# Mutations in a helical minibinder against ribosomal protein uL23

The binder covered a surface of bacterial large ribosomal subunit protein uL23 formed mainly by strands and loops, where lysines and arginines lay among nonpolar side chains. The starting design, an 88-residue minibinder, met it chiefly through its third and fourth helices.

Target sequence: MAKQIIIKPVVSEKAELLSEDAQQYTFVVAKTANKIEVRNAVEARYGVTVDRVNTMVMPGKTKNRSTKSGIIRGRVPAFKKAVVTLIEGDTIDLYNEL

Starting binder sequence: SRKLRRFIRRLVRRAAREFNLSRREERELEREIMRAIDELEEDDDAAFEVAAAFFEVLARIVGNEDSEEVIVRVGWSYLEILTFLENQ

Predicted structure:
Amino acid sequence: MAKQIIIKPVVSEKAELLSEDAQQYTFVVAKTANKIEVRNAVEARYGVTVDRVNTMVMPGKTKNRSTKSGIIRGRVPAFKKAVVTLIEGDTIDLYNEL
Amino acid sequence: SRKLRRFIRRLVRRAAREFNLSRREERELEREIMRAIDELEEDDDAAFEVAAAFFEVLARIVGNEDSEEVIVRVGWSYLEILTFLENQ
């Protein structure tokens, strides 16, 4: 059984402009996902053809926070972002993913 | 701000649906994130503070800091918050 990966689309004004002009869509994906897995997941979920996948790992952050209760350590874990470029003419409707 | 708080409530509702949170758990998540917003200082990174509170509460509810589902949700939320603040 092929590994099922989690993808979550990022929707913003910048992302909307990229999709209209360059057929580019941004997703947060599982850290273990490679470009092939991302392509397959996007094509399967949205019925589109992917031209290119670029991935990057967003590093985690850790920072002490001062609160009324004292100092606590805040953390945002590392995660992976994928920018997916579709072939000309293909689009994804992201509003159903909100 | 009022716009930020409304945006955060939407994110919390989506997380509650995704993780099948009880009403009590959803209220706890919202409350802790709103507290993080209320405690922001002038130089604080608001997106980090909100996302860190999001992670802290979700990881505790799920019982696993290494949950892929929690990590992806928090990473997604972090980017959405950054984008929201950038567009204000």

All structures and effects on binding were computed, and none was measured. Each step mutated the binder and was compared with the baseline, the best design up to that point.

## Step 1: histidine in place of Phe48

Predicted affinity decreased sharply. Phe48, in helix 3, had rested against target Lys61, Thr62, Lys63, Gly74, Arg75 and Val76, and the variant could not be placed reliably. A smaller, more polar ring may have covered this patch less well.

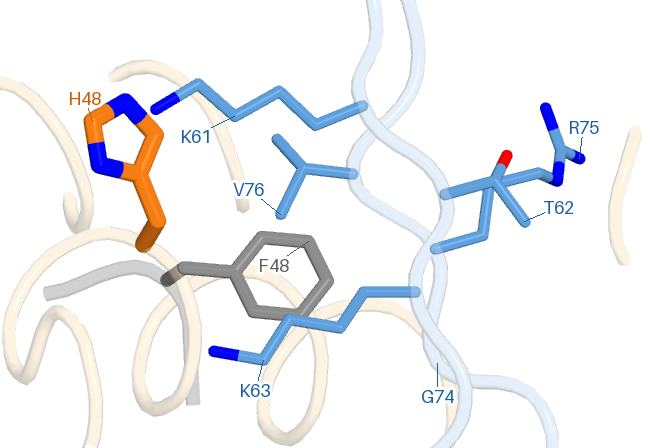
Histidine (orange) in place of Phe48 (gray), overlaid on the baseline pose beside target Lys61 to Lys63 and Gly74 to Val76 (blue). Only one of the repeated predictions is pictured each time, with dashes for its possible hydrogen bonds; the description keeps to bonds found in a majority of the models.

## Step 2: threonine in place of Glu65

The mutation was computed to be strongly unfavorable. The loop glutamate had formed a salt bridge with target Arg75, which a short, neutral threonine could not reproduce. That loss plausibly explained why no dependable pose emerged.

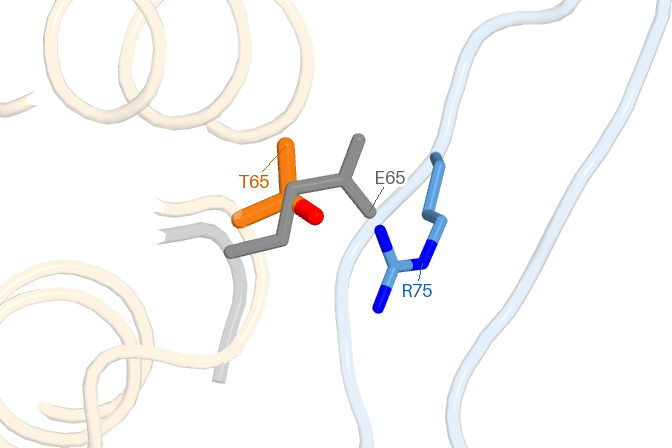
Threonine in place of Glu65, with target Arg75.

## Step 3: glutamine in place of Phe48, isoleucine in place of Ala51

This helix 3 pair greatly decreased predicted affinity and left the pose uncertain. Glutamine removed the aromatic ring, while isoleucine added bulk where alanine had only grazed target Val76. Either could have been responsible.

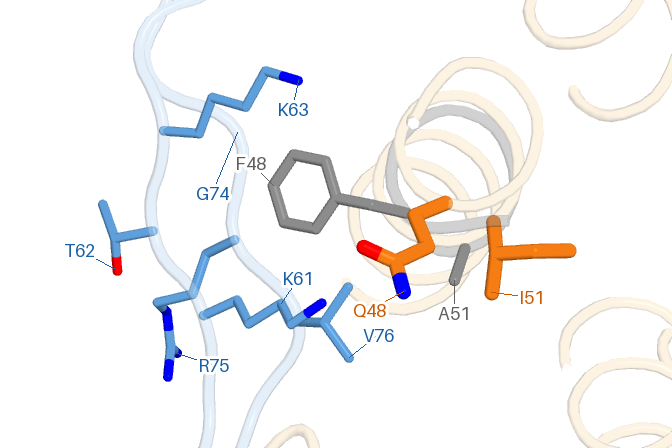
Glutamine 48 and isoleucine 51, overlaid on the baseline pose near target Lys61 to Lys63 and Gly74 to Val76.

## Step 4: tyrosine in place of Phe48, valine in place of Ala52

A large decrease in predicted affinity followed, with no reliable pose. Ala52 had lain against target Gly74 and Arg75, so a branched valine may have crowded helix 3, although the tyrosine hydroxyl could equally have interfered.

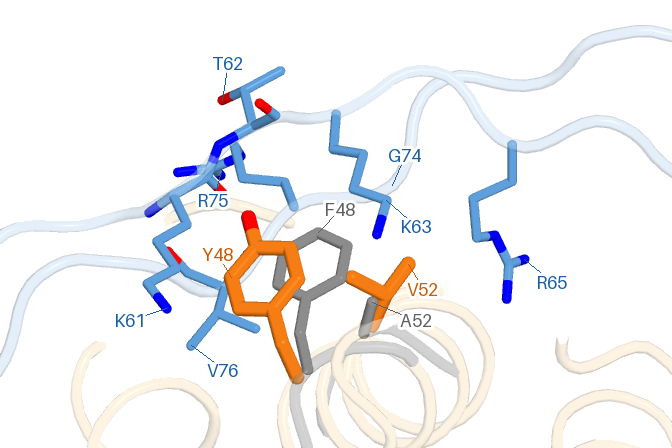
Tyrosine 48 and valine 52, overlaid on the baseline pose near target Lys61 to Lys63, Arg65 and Gly74 to Val76.

## Step 5: proline in place of Glu80

Proline was computed to be highly unfavorable, and the pose was unresolved. Glu80 had made only marginal contact with target Pro9 and Val10, so distortion of helix 4 seemed the likelier cause. The starting design remained the baseline.

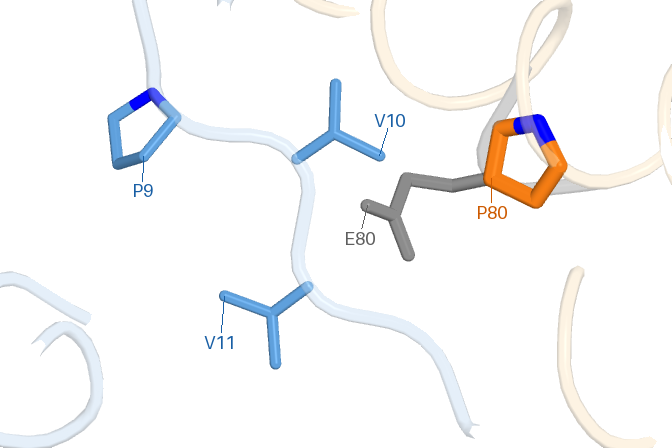
Proline in place of Glu80, with target Pro9, Val10 and Val11.

## Step 6: aspartate in place of Glu18

Predicted affinity increased. Glu18, in helix 1, had lacked a steady partner, whereas aspartate formed a salt bridge with target Lys8, perhaps because the shorter chain positioned its charge better. In helix 4, Arg73 gained contact with target Lys8, Trp76 with Val10, and Glu80 hydrogen-bonded to the Ser12 backbone. Asp18 entered the baseline.

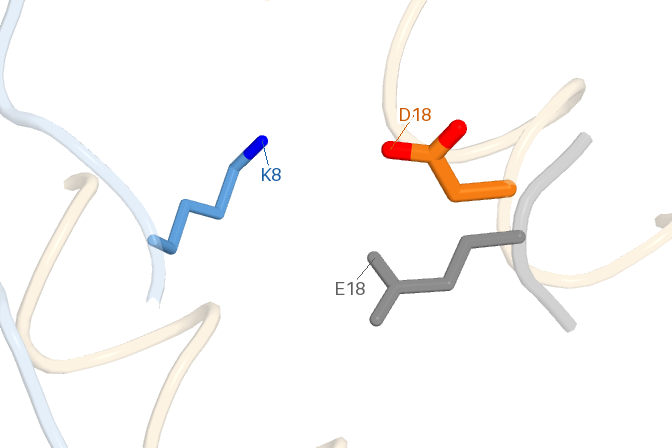
Aspartate in place of Glu18, with target Lys8.

## Step 7: valine in place of Arg14, histidine in place of Phe48

Together these were computed to be very unfavorable. Arg14, in helix 1, had touched target Glu97 and Leu98 and hydrogen-bonded to the Glu97 backbone; valine merely brushed Lys8. Histidine bonded to the target Lys61 backbone but covered less of the patch, and binder Tyr78 lost its hydrogen bond to Lys61. The mutations' separate effects were unresolved.

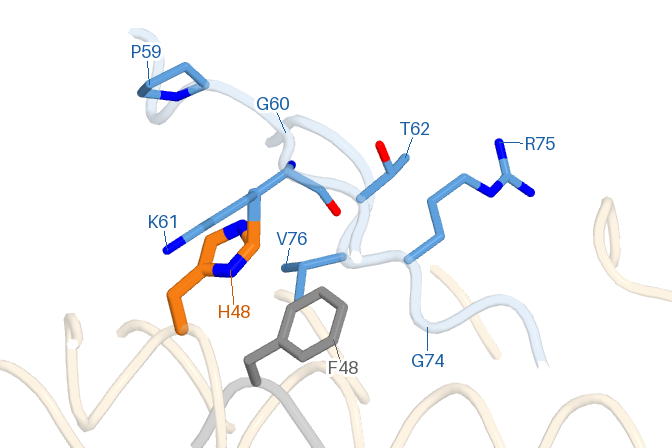
Histidine in place of Phe48, with target Pro59 to Thr62 and Gly74 to Val76.

## Step 8: tryptophan in place of Arg14, tyrosine in place of Glu39

Predicted affinity decreased steeply. Tyrosine, in helix 2, reached target Thr67, but tryptophan gave up the Glu97 contacts and scarcely met Leu98. Helix 4 also lost contacts with target Ile6, Lys8 and Ser12, suggesting that the added bulk shifted the binder.

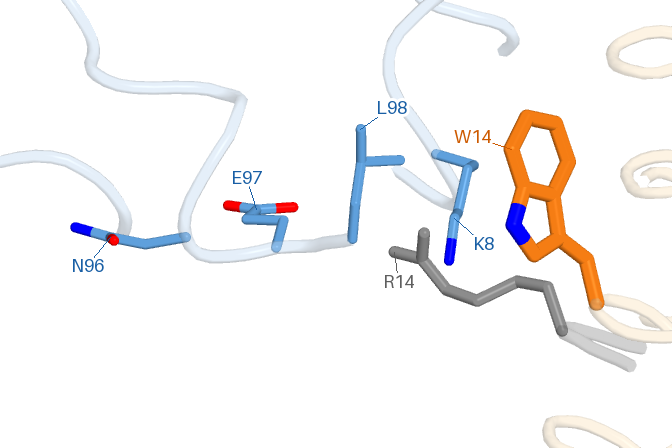
Tryptophan in place of Arg14, with target Lys8, Asn96, Glu97 and Leu98.

## Step 9: methionine in place of Glu65, leucine in place of Glu86

The pair was computed to be strongly unfavorable, yielding no trustworthy pose. Glu86 had no steady partner, so losing the Glu65 salt bridge to target Arg75 was the likelier cause, consistent with step 2.

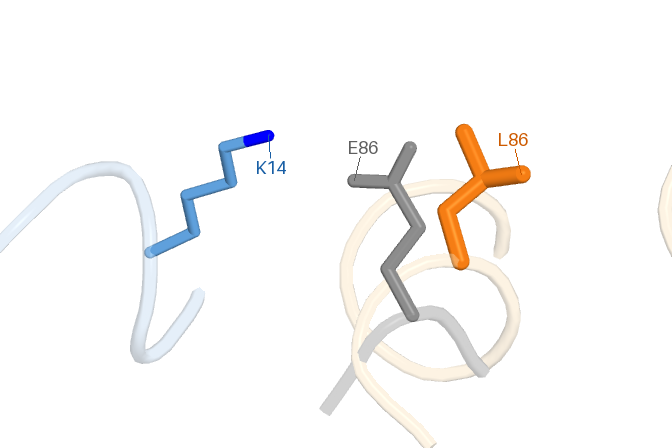
Leucine in place of Glu86, overlaid on the baseline pose near target Lys14.

## Step 10: lysine in place of Glu80, tyrosine in place of Glu86

These helix 4 mutations decreased predicted affinity greatly, and the placement became uncertain. Glu80 had hydrogen-bonded to the backbone of target Val11 and Ser12. Lysine cannot accept such bonds, and removing both acids may also have weakened attraction to this basic target.

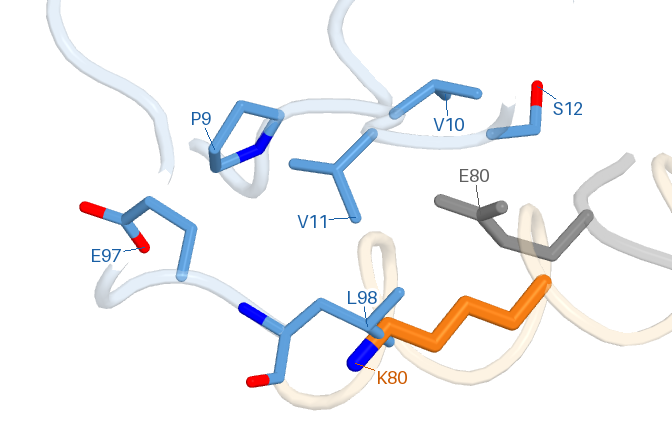
Lysine in place of Glu80, overlaid on the baseline pose near target Pro9 to Ser12, Glu97 and Leu98.

## Step 11: tryptophan in place of Glu39, phenylalanine in place of Val72

The computed effect was very unfavorable. Tryptophan, like Glu39, only skimmed target Arg65. In helix 4, phenylalanine kept target Ile6 but traded Val28 for Val29 and Ala30, while binder Phe48 lost target Thr62. The ring may have been too large for the valine's site.

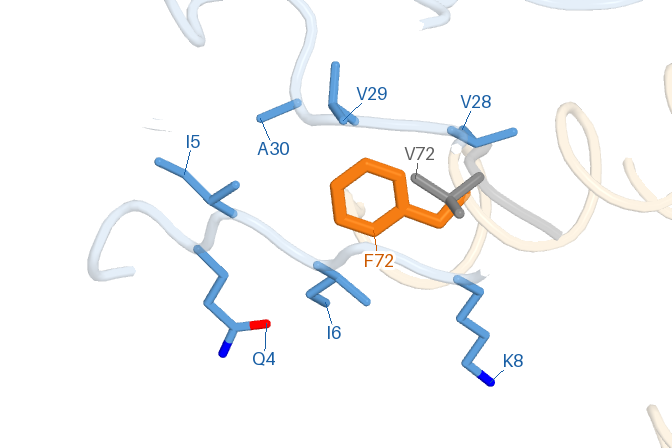
Phenylalanine in place of Val72, with target Ile6, Lys8 and Val28 to Ala30.

## Step 12: glycine in place of Arg14, tyrosine in place of Glu80

Predicted affinity decreased. Glycine made no lasting target contact and could have loosened helix 1. Tyrosine retained target Val10 and Val11, including the Val11 backbone bond, but lost Ser12. Neither mutation could be blamed individually.

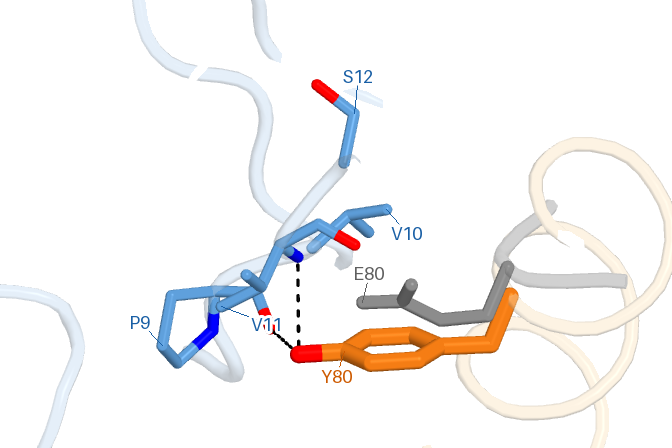
Tyrosine in place of Glu80, with target Pro9 to Ser12.

## Step 13: valine in place of Leu79

Shortening this helix 4 side chain was computed to be unfavorable. Valine still met target Val10 and Phe79 but no longer reached Lys81, and binder Glu80 lost its bond to target Ser12. Leucine apparently filled the site better.

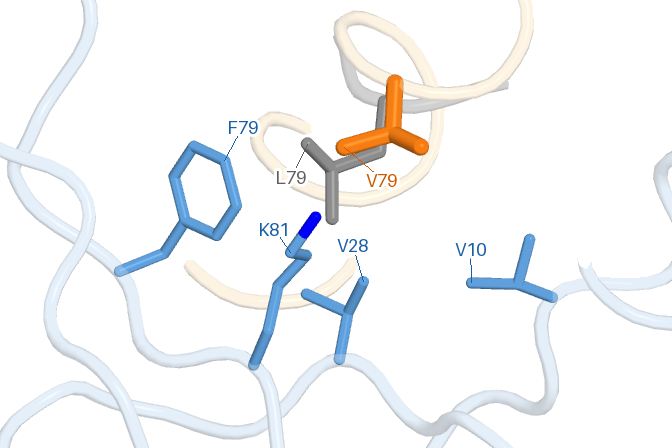
Valine in place of Leu79, with target Val10, Val28, Phe79 and Lys81.

## Step 14: glutamate in place of Ile71

The mutation decreased predicted affinity. Ile71, in helix 4, had lain against target Pro77 and Phe79. Glutamate kept Pro77 and gained a salt bridge with target Lys31, but this apparently did not offset losing Phe79 and the bond from binder Glu80 to target Val11.

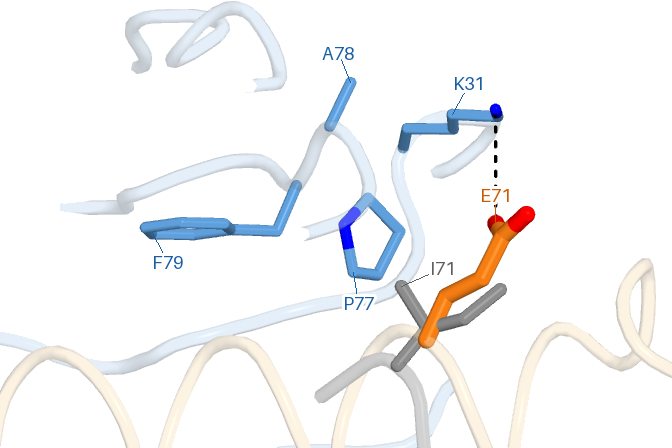
Glutamate in place of Ile71, with target Lys31 and Pro77 to Phe79.

## Step 15: isoleucine in place of Arg14, glutamine in place of Glu80

The combination was computed to be favorable. Isoleucine lost target Glu97 but kept nonpolar contact with Leu98 and removed a positive charge near Lys8. Glutamine preserved the target Val11 backbone bond while losing Ser12. Reduced repulsion may have helped, although other Arg14 replacements had removed that charge in designs that fared worse. Both mutations joined the baseline.

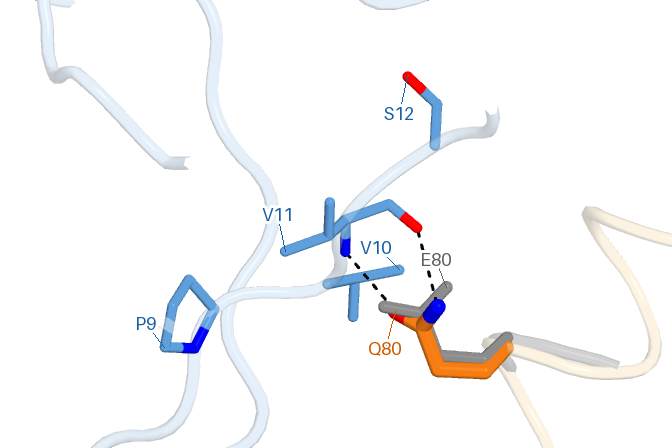
Glutamine in place of Glu80, with target Pro9 to Ser12.

## Step 16: histidine in place of Phe48

On this baseline, predicted affinity was essentially unchanged. Histidine lost target Thr62 and Arg75 but retained Lys61, Lys63, Gly74 and Val76 and hydrogen-bonded to the Lys61 backbone. The contrast with step 1 suggested that tolerance depended on the rest of the interface. Phe48 was kept.

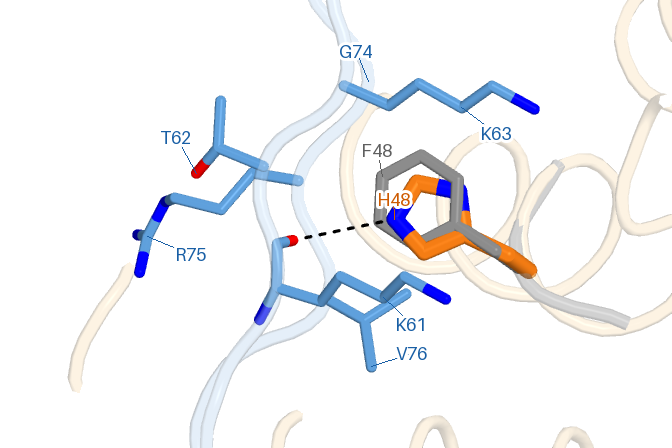
Histidine in place of Phe48, with target Lys61 to Lys63 and Gly74 to Val76.

## Step 17: leucine in place of Glu41, methionine in place of Arg73

Predicted affinity increased with this pair. Methionine, in helix 4, kept arginine's contact with target Lys8 without the like charge, a plausible but unisolated benefit; the loop leucine had no steady partner. Binder Phe7 gained target Leu98, Ala51 gained Val76, and Asp45 formed a salt bridge with Lys63. Both mutations were carried forward.

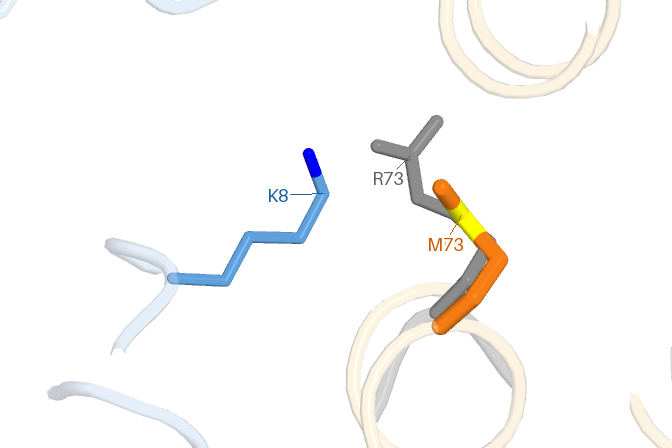
Methionine in place of Arg73, with target Lys8.

## Step 18: methionine in place of Gln80

The mutation was computed to be about neutral. Methionine exchanged the target Val11 backbone bond for nonpolar contact with Val11 and Leu98, while binder Phe7 lost Leu98. These changes may have balanced, and Gln80 stayed.

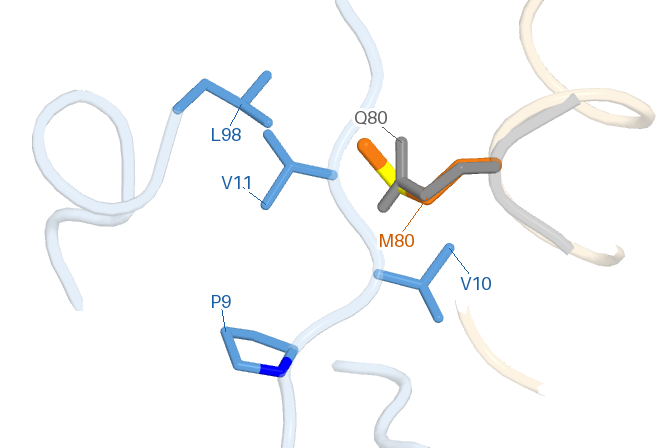
Methionine in place of Gln80, with target Pro9 to Val11 and Leu98.

## The final design and the target's preferences

The best design came from step 17 and carried Ile14, Asp18, Leu41, Met73 and Gln80. Its interface was modelled confidently, with predicted affinity far above that of the starting design.

Final binder sequence: SRKLRRFIRRLVRIAARDFNLSRREERELEREIMRAIDELLEDDDAAFEVAAAFFEVLARIVGNEDSEEVIVMVGWSYLQILTFLENQ

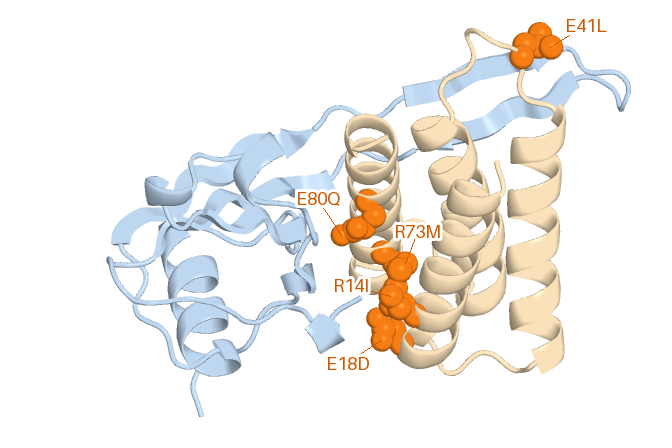
The final complex, with the target pale blue, the binder pale orange and the mutated side chains as orange spheres.

The predictions favored acidic binder residues opposite the target's basic ones: Asp18 with Lys8, Glu65 with Arg75 and, though never mutated, Asp45 with Lys61 and Lys63 and Glu49 with Arg65. Near target Lys8, they favored uncharged Ile14 and Met73 over arginines, each as part of a pair.

Nonpolar contact centered on binder Phe48, replaceable by histidine only in a later baseline, and on Ile71, Val72, Trp76 and Leu79, which covered target Val10, Val28, Pro77 and Phe79. Position 80 accommodated glutamine or methionine. The predictions disfavored removing the Glu65 charge, shortening Leu79, charging position 71 and placing proline in helix 4. Less certainly, because they came in pairs, they also disfavored lysine at position 80 and added bulk at positions 51, 52 and 72.